The target was a flavodoxin-like domain-containing protein from Bacillota, modelled with this sequence: MKTLIVYYSMSGKTKKAATERAKKEDADIFEVKKKKPYSIITAFIFGARAAMAQKTVEIEELGCDFASYDKIILATPIWGGFPAPPTNNVIAMLPSGKEVELIFTSGGGGSTKCLDKVKALIEKQDCKVVGYVDIKVAK

The starting design was an 88-residue helical minibinder: MEELEKRIEKALEEFYKDKSPEDDEEAYVKAMKKYGVDVSKLSPEELDKYANISEEEIDEILQNEELFKKGIKLLAKIIAKALKEKSS

Backbone model:
Amino acid sequence: MKTLIVYYSMSGKTKKAATERAKKEDADIFEVKKKKPYSIITAFIFGARAAMAQKTVEIEELGCDFASYDKIILATPIWGGFPAPPTNNVIAMLPSGKEVELIFTSGGGGSTKCLDKVKALIEKQDCKVVGYVDIKVAK
Amino acid sequence: MEELEKRIEKALEEFYKDKSPEDDEEAYVKAMKKYGVDVSKLSPEELDKYANISEEEIDEILQNEELFKKGIKLLAKIIAKALKEKSS
């Protein structure tokens, strides 16, 4: 099984979780980046609203080839109860027939509210969610 | 100043509840205008200098439901302060 981890990270906490998982599974790893990075306040105003509405944003071109992998791991912070918006772009670009695992990072370990809605987006791409992990990243 | 902050807080609460596909900047300005607040000449990026918070702290606020709710009040204070200074 060949695995790719695609992550979005603002403060580096999700990057750390994704990097550790990549080492354990000997997986390839790729960072999705927003074209115009969020500032502190624009993440609060626009990032949170876009996340709660499950919107896409403008991202830098994904330089990864999903077709080469059997499993995709998506790692993202949870903003306002939902994945940060660049994660929605990655989901919309998934080719059919992939197994998908979710790594959520949250301050309280409580990301289960969005799980069914995120699964629905992934299943719309003809992919299967095979698991998820919610990692508490704050004290 | 407290009246302005409360109007901004209400506008923000409505803005976050509005899940329409409308452009986010347009929705933000529209929500503020509904509550008598003109933010059209104050870019959200300019607000960073009024915020005494780090990237780590904002990431934490966004990731915790209780902190997010309290953070809306803080955000309203930041916007109100910026508007008052820009008008003077």

The site centred on a largely hydrophobic helical stretch of the target, from I40 to A53, which included F44, F46 and the charged R49. Target loops bearing M10, S11, K55, W79 and S106 completed it. All structures, and all verdicts on whether an edit strengthened, weakened or preserved binding, were computed rather than measured. Each edit was made on the best design so far, called the parent sequence, and was carried forward only if it improved predicted binding.

The first trial made the edit E22D in a binder loop, where the glutamate's backbone formed a hydrogen bond with target K55. The variant was predicted to bind no differently from the parent sequence. Aspartate kept the bond, probably because a backbone contact depends little on side-chain length.

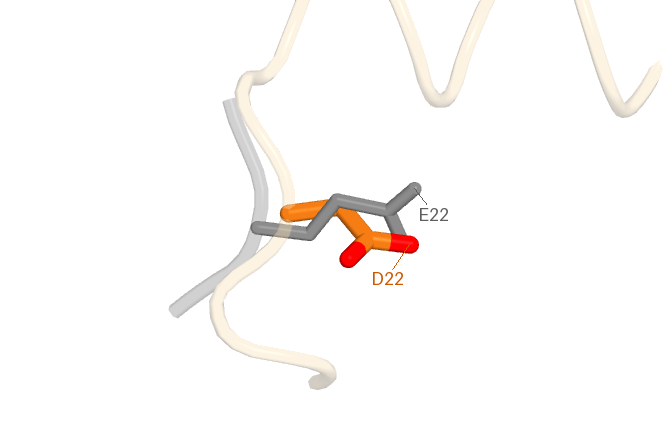
E22D is shown with the old side chain in gray and the new in orange; target residues, blue in other close-ups, are too distant to be drawn. In every panel, a dashed line is a polar contact in that particular model; some don't hold up in repeat predictions, and the text doesn't count them.

Trial 2 introduced E65S in the binder's fifth helix, where the glutamate only grazed target K113. The prediction was essentially unchanged binding. Serine made no stable contact with the target, suggesting that the glancing charge pair had contributed little.

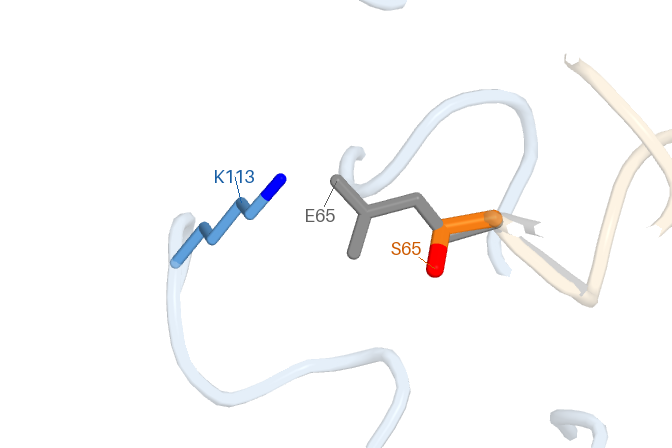
E65S is shown with target K113.

In trial 3, F68Y added a hydroxyl to a fifth-helix ring that rested against target F44, A48 and M52. This binder was predicted to underperform the parent sequence. Tyrosine merely brushed M52, and other contacts shifted, including loss of the salt bridge from binder D18 to target R49. The nonpolar patch probably could not accommodate the added size and polarity.

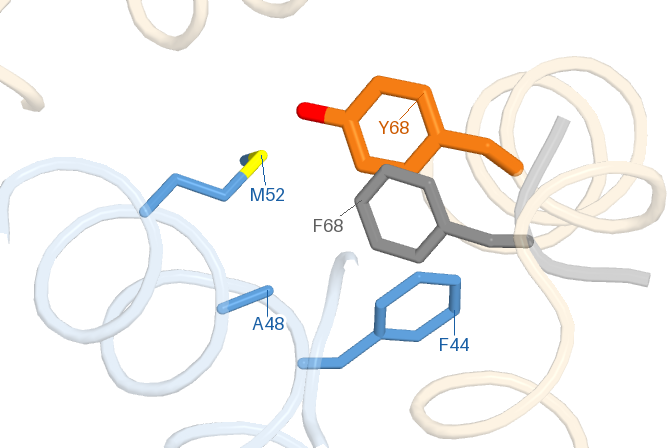
F68Y is shown with target F44, A48 and M52.

Trial 4, Y16F, removed a hydroxyl in the first helix. The tyrosine had hydrogen-bonded to the backbone of target F44 and lain against R49 and M52. In the model, the edit appeared inconsequential for binding. Phenylalanine lost the bond but contacted target F44, I45, R49 and M52, so ring packing may have made up the difference.

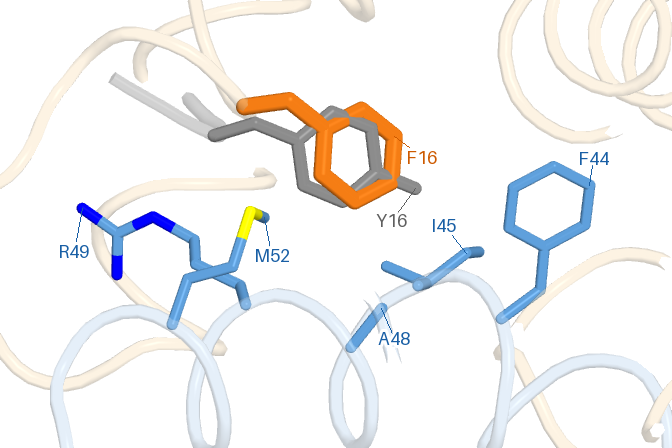
Y16F is shown with target F44, I45, A48, R49 and M52.

Trial 5 made Q63S in the fourth helix, where glutamine touched target S106 and shared a backbone-to-backbone hydrogen bond with G107. The variant was predicted to bind better and became the parent sequence. Serine still touched S106 and now bonded to the G107 backbone through its side chain, while binder E55 gained contact with target S11. A short polar residue seemed to fit this target loop more comfortably.

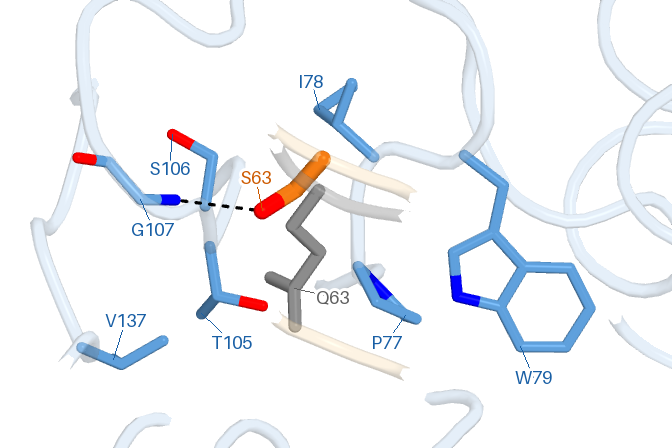
Q63S is shown with nearby target residues, including W79, S106 and G107.

Trial 6 examined E25G, which removed a second-helix side chain that leaned on target F46. The calculation indicated no real effect on binding. Glycine scarcely reached F46, but binder F15, Y28 and P44 also contacted that ring and presumably sufficed.

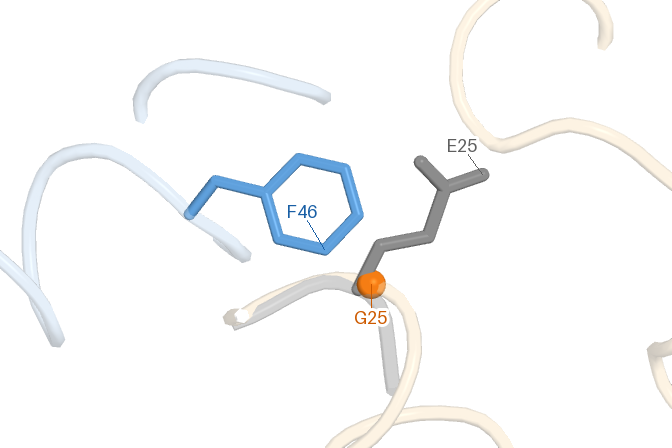
E25G is shown with target F46.

In trial 7, D18L replaced a loop aspartate that held target R49 through both a salt bridge and a backbone hydrogen bond. The modelled binder performed like the parent sequence. Leucine retained only the backbone bond. The salt bridge was apparently dispensable, as charge pairs often are when water competes for them.

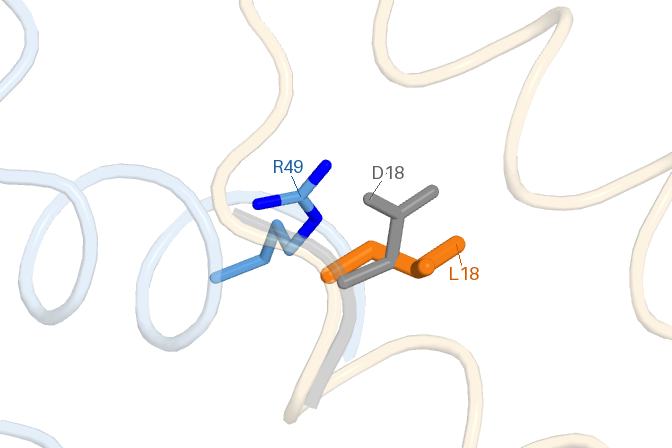
D18L is shown with target R49.

Trial 8, D59E, lengthened a fourth-helix acid that hydrogen-bonded to target S11 and W79. The edit appeared beneficial to predicted binding and joined Q63S in the parent sequence. Glutamate preserved those bonds and also settled against target M10, S11 and P77. Its extra methylene likely supplied packing while leaving the carboxylate within reach of its partners.

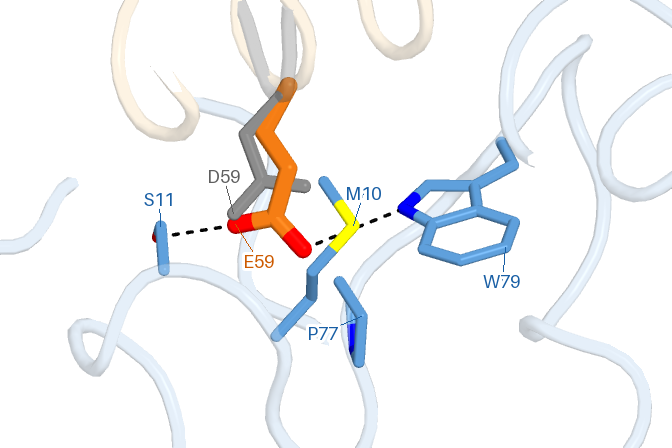
D59E is shown with target M10, S11, P77 and W79.

Trial 9 placed P21D in a binder loop, where proline made only slight contact with target K55. The variant was expected to bind about as well as the parent sequence. Aspartate's contact was just as slight, suggesting that an opposite charge offered little without the geometry for a salt bridge.

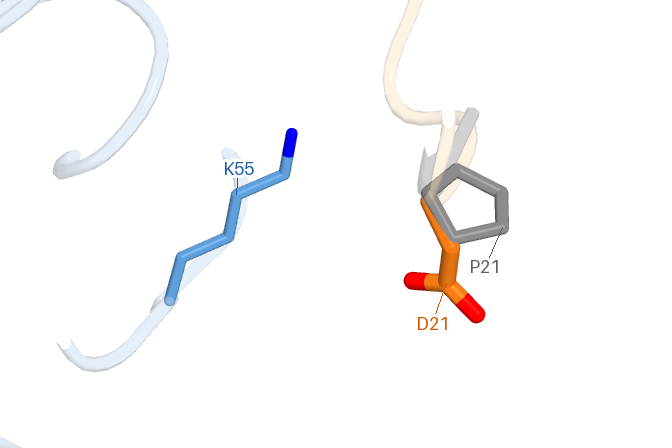
P21D is shown with target K55.

Trial 10 made L47N in the third helix, where leucine lay against target I41. Computed binding stayed about the same. Asparagine maintained the contact, and binder I78 also came to touch I41, perhaps offsetting the loss of hydrophobic surface.

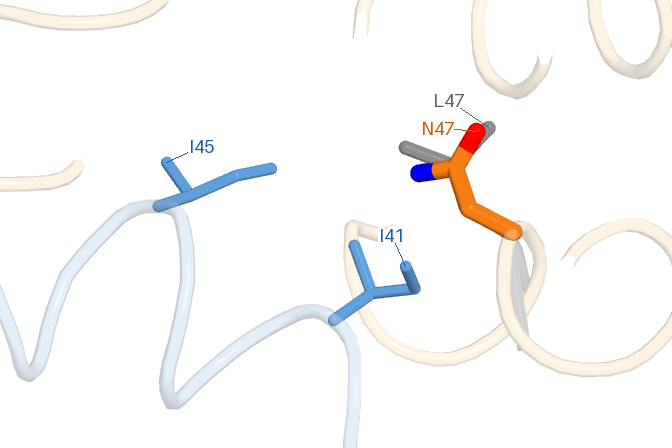
L47N is shown with target I41 and I45.

In trial 11, A27R replaced a second-helix alanine at the fringe of target R49. The binder was predicted to match the parent sequence. Arginine brought a like charge near R49, and the model lost the salt bridge from binder D18 to R49, the contact of binder K19 with target A53, and the bond from binder E22 to target K55. These loop contacts seemed to carry little weight.

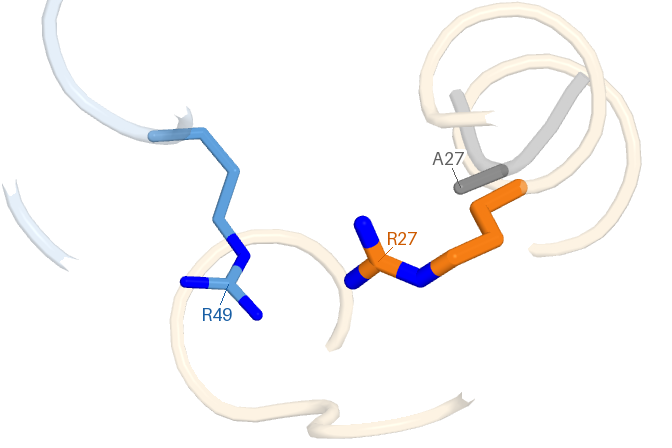
A27R is shown with target R49.

Trial 12 returned to the first helix with Y16R. In the parent sequence, the tyrosine bonded to the backbone of target F44 and rested on R49. The edit appeared detrimental to modelled binding. Arginine only skimmed target R49 and M52, and the same loop contacts vanished as with A27R. Since those losses had been tolerated, as had Y16F, the likelier cause was the exchange of an aromatic ring for a positive charge beside R49.

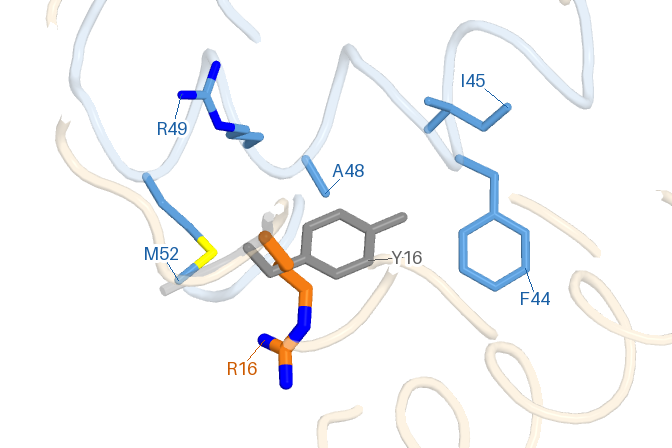
Y16R is shown with target F44, I45, A48, R49 and M52.

Trial 13, E55K, reversed the charge of a fourth-helix residue lying across target M10, S11 and I40. The variant was predicted to bind no differently. Lysine touched the same residues, although binder D48 and I53 lost packing against target I41 and I40, respectively. The aliphatic stem probably mattered more here than the charged tip.

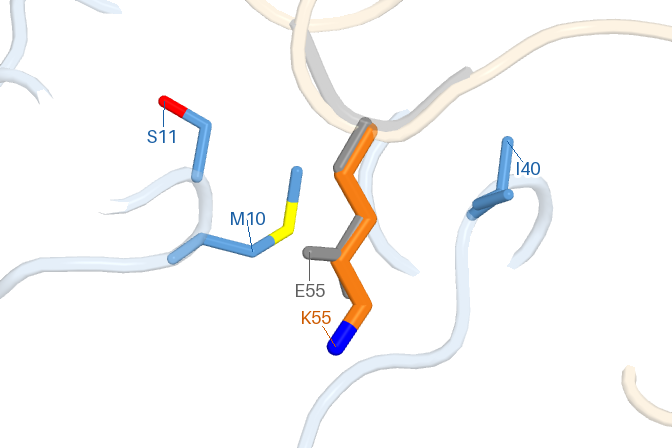
E55K is shown with target M10, S11 and I40.

Trial 14 made S63V in the fourth helix. The serine still touched target S106, though its bond to G107 was no longer seen in the model of the parent sequence. The prediction was reduced binding. Valine contacted S106 and bonded backbone to backbone with G107, as glutamine had. Binder E59 and E60 gained polar contacts, but binder E55 lost its packing against target S11 and I40, as did binder D48 against I41. Side chains larger than serine may have seated this helix less favorably, although the contacts alone did not settle the cause.

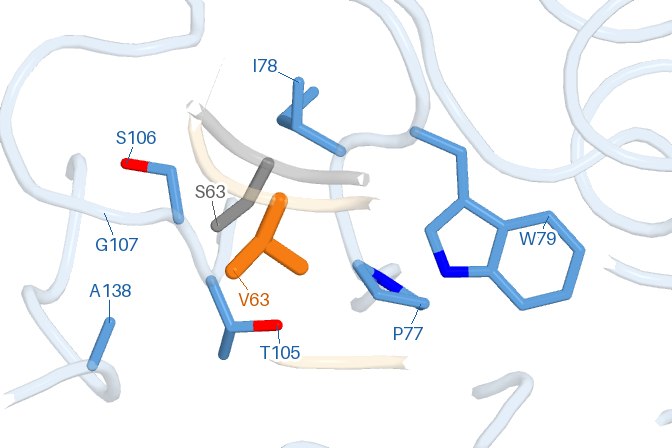
S63V is shown with nearby target residues, including W79, S106 and G107.

In trial 15, E55R again replaced the glutamate that lay across target M10, S11 and I40. In the calculation, the binder performed like the parent sequence. Arginine kept contact with S11 and I40 but not M10, and some packing elsewhere was lost. As with lysine, the position seemed to accept a long side chain of either charge.

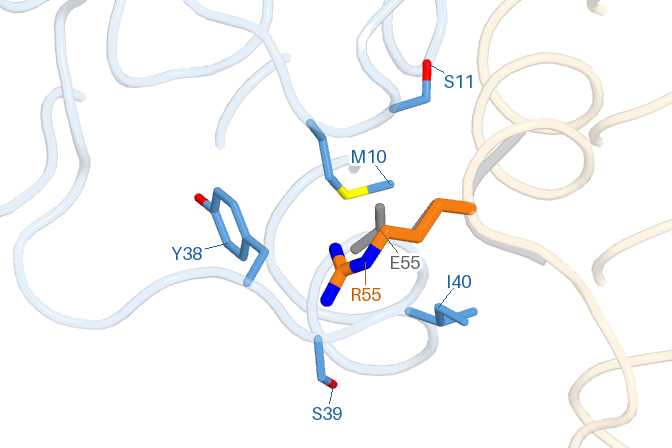
E55R is shown with target M10, S11, Y38, S39 and I40.

Trial 16 introduced G71F in the fifth helix, where glycine hardly reached target F44. The edit appeared beneficial to computed binding and was kept. The new ring packed against target I41 and F44, and binder I72 gained contact with F44 as well. Phenylalanine probably filled vacant space over this hydrophobic surface, and replacing glycine may also have steadied the helix.

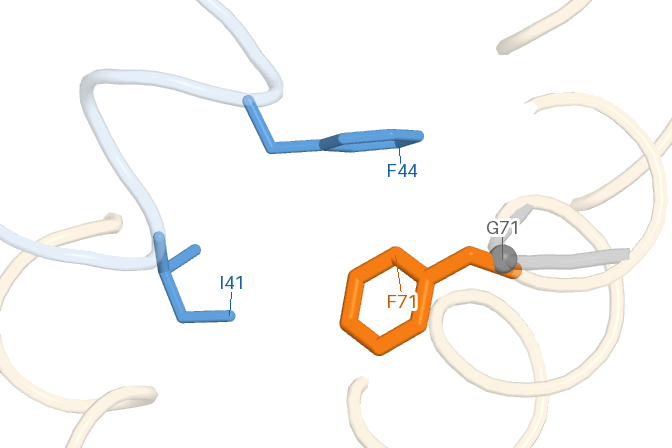
G71F is shown with target I41 and F44.

The best design combined Q63S, D59E and G71F, had a confidently modelled interface, and was predicted to bind far better than the starting design: MEELEKRIEKALEEFYKDKSPEDDEEAYVKAMKKYGVDVSKLSPEELDKYANISEEEIEEILSNEELFKKFIKLLAKIIAKALKEKSS

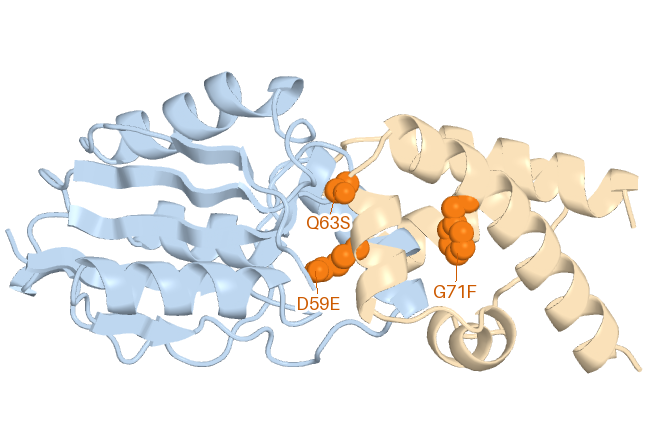
The final complex is shown with the target in pale blue, the binder in pale orange, and the side chains that differ from the start as orange spheres.

Taken together, the predictions favored a binder that covered target I40, I41, F44, I45 and F46 with nonpolar side chains. On the binder, this meant phenylalanine at positions 68 and 71 and an aromatic ring, tyrosine or phenylalanine, at 16. Binder F15, Y28, I58, L62 and L75 extended the packing, and D48 supplied hydrogen bonds, though none of these was varied. Against the target's loops, the predictions preferred polar residues of suitable length: glutamate at binder position 59, reaching target S11 and W79, and serine at 63, beside target S106.

The substitutions tried at binder positions 18, 21, 22, 25, 27, 47, 55 and 65 left predicted binding about the same, even though most altered charge. The choices to avoid, according to the models, were tyrosine at 68, arginine in place of the ring at 16, and a bulkier residue such as valine at 63.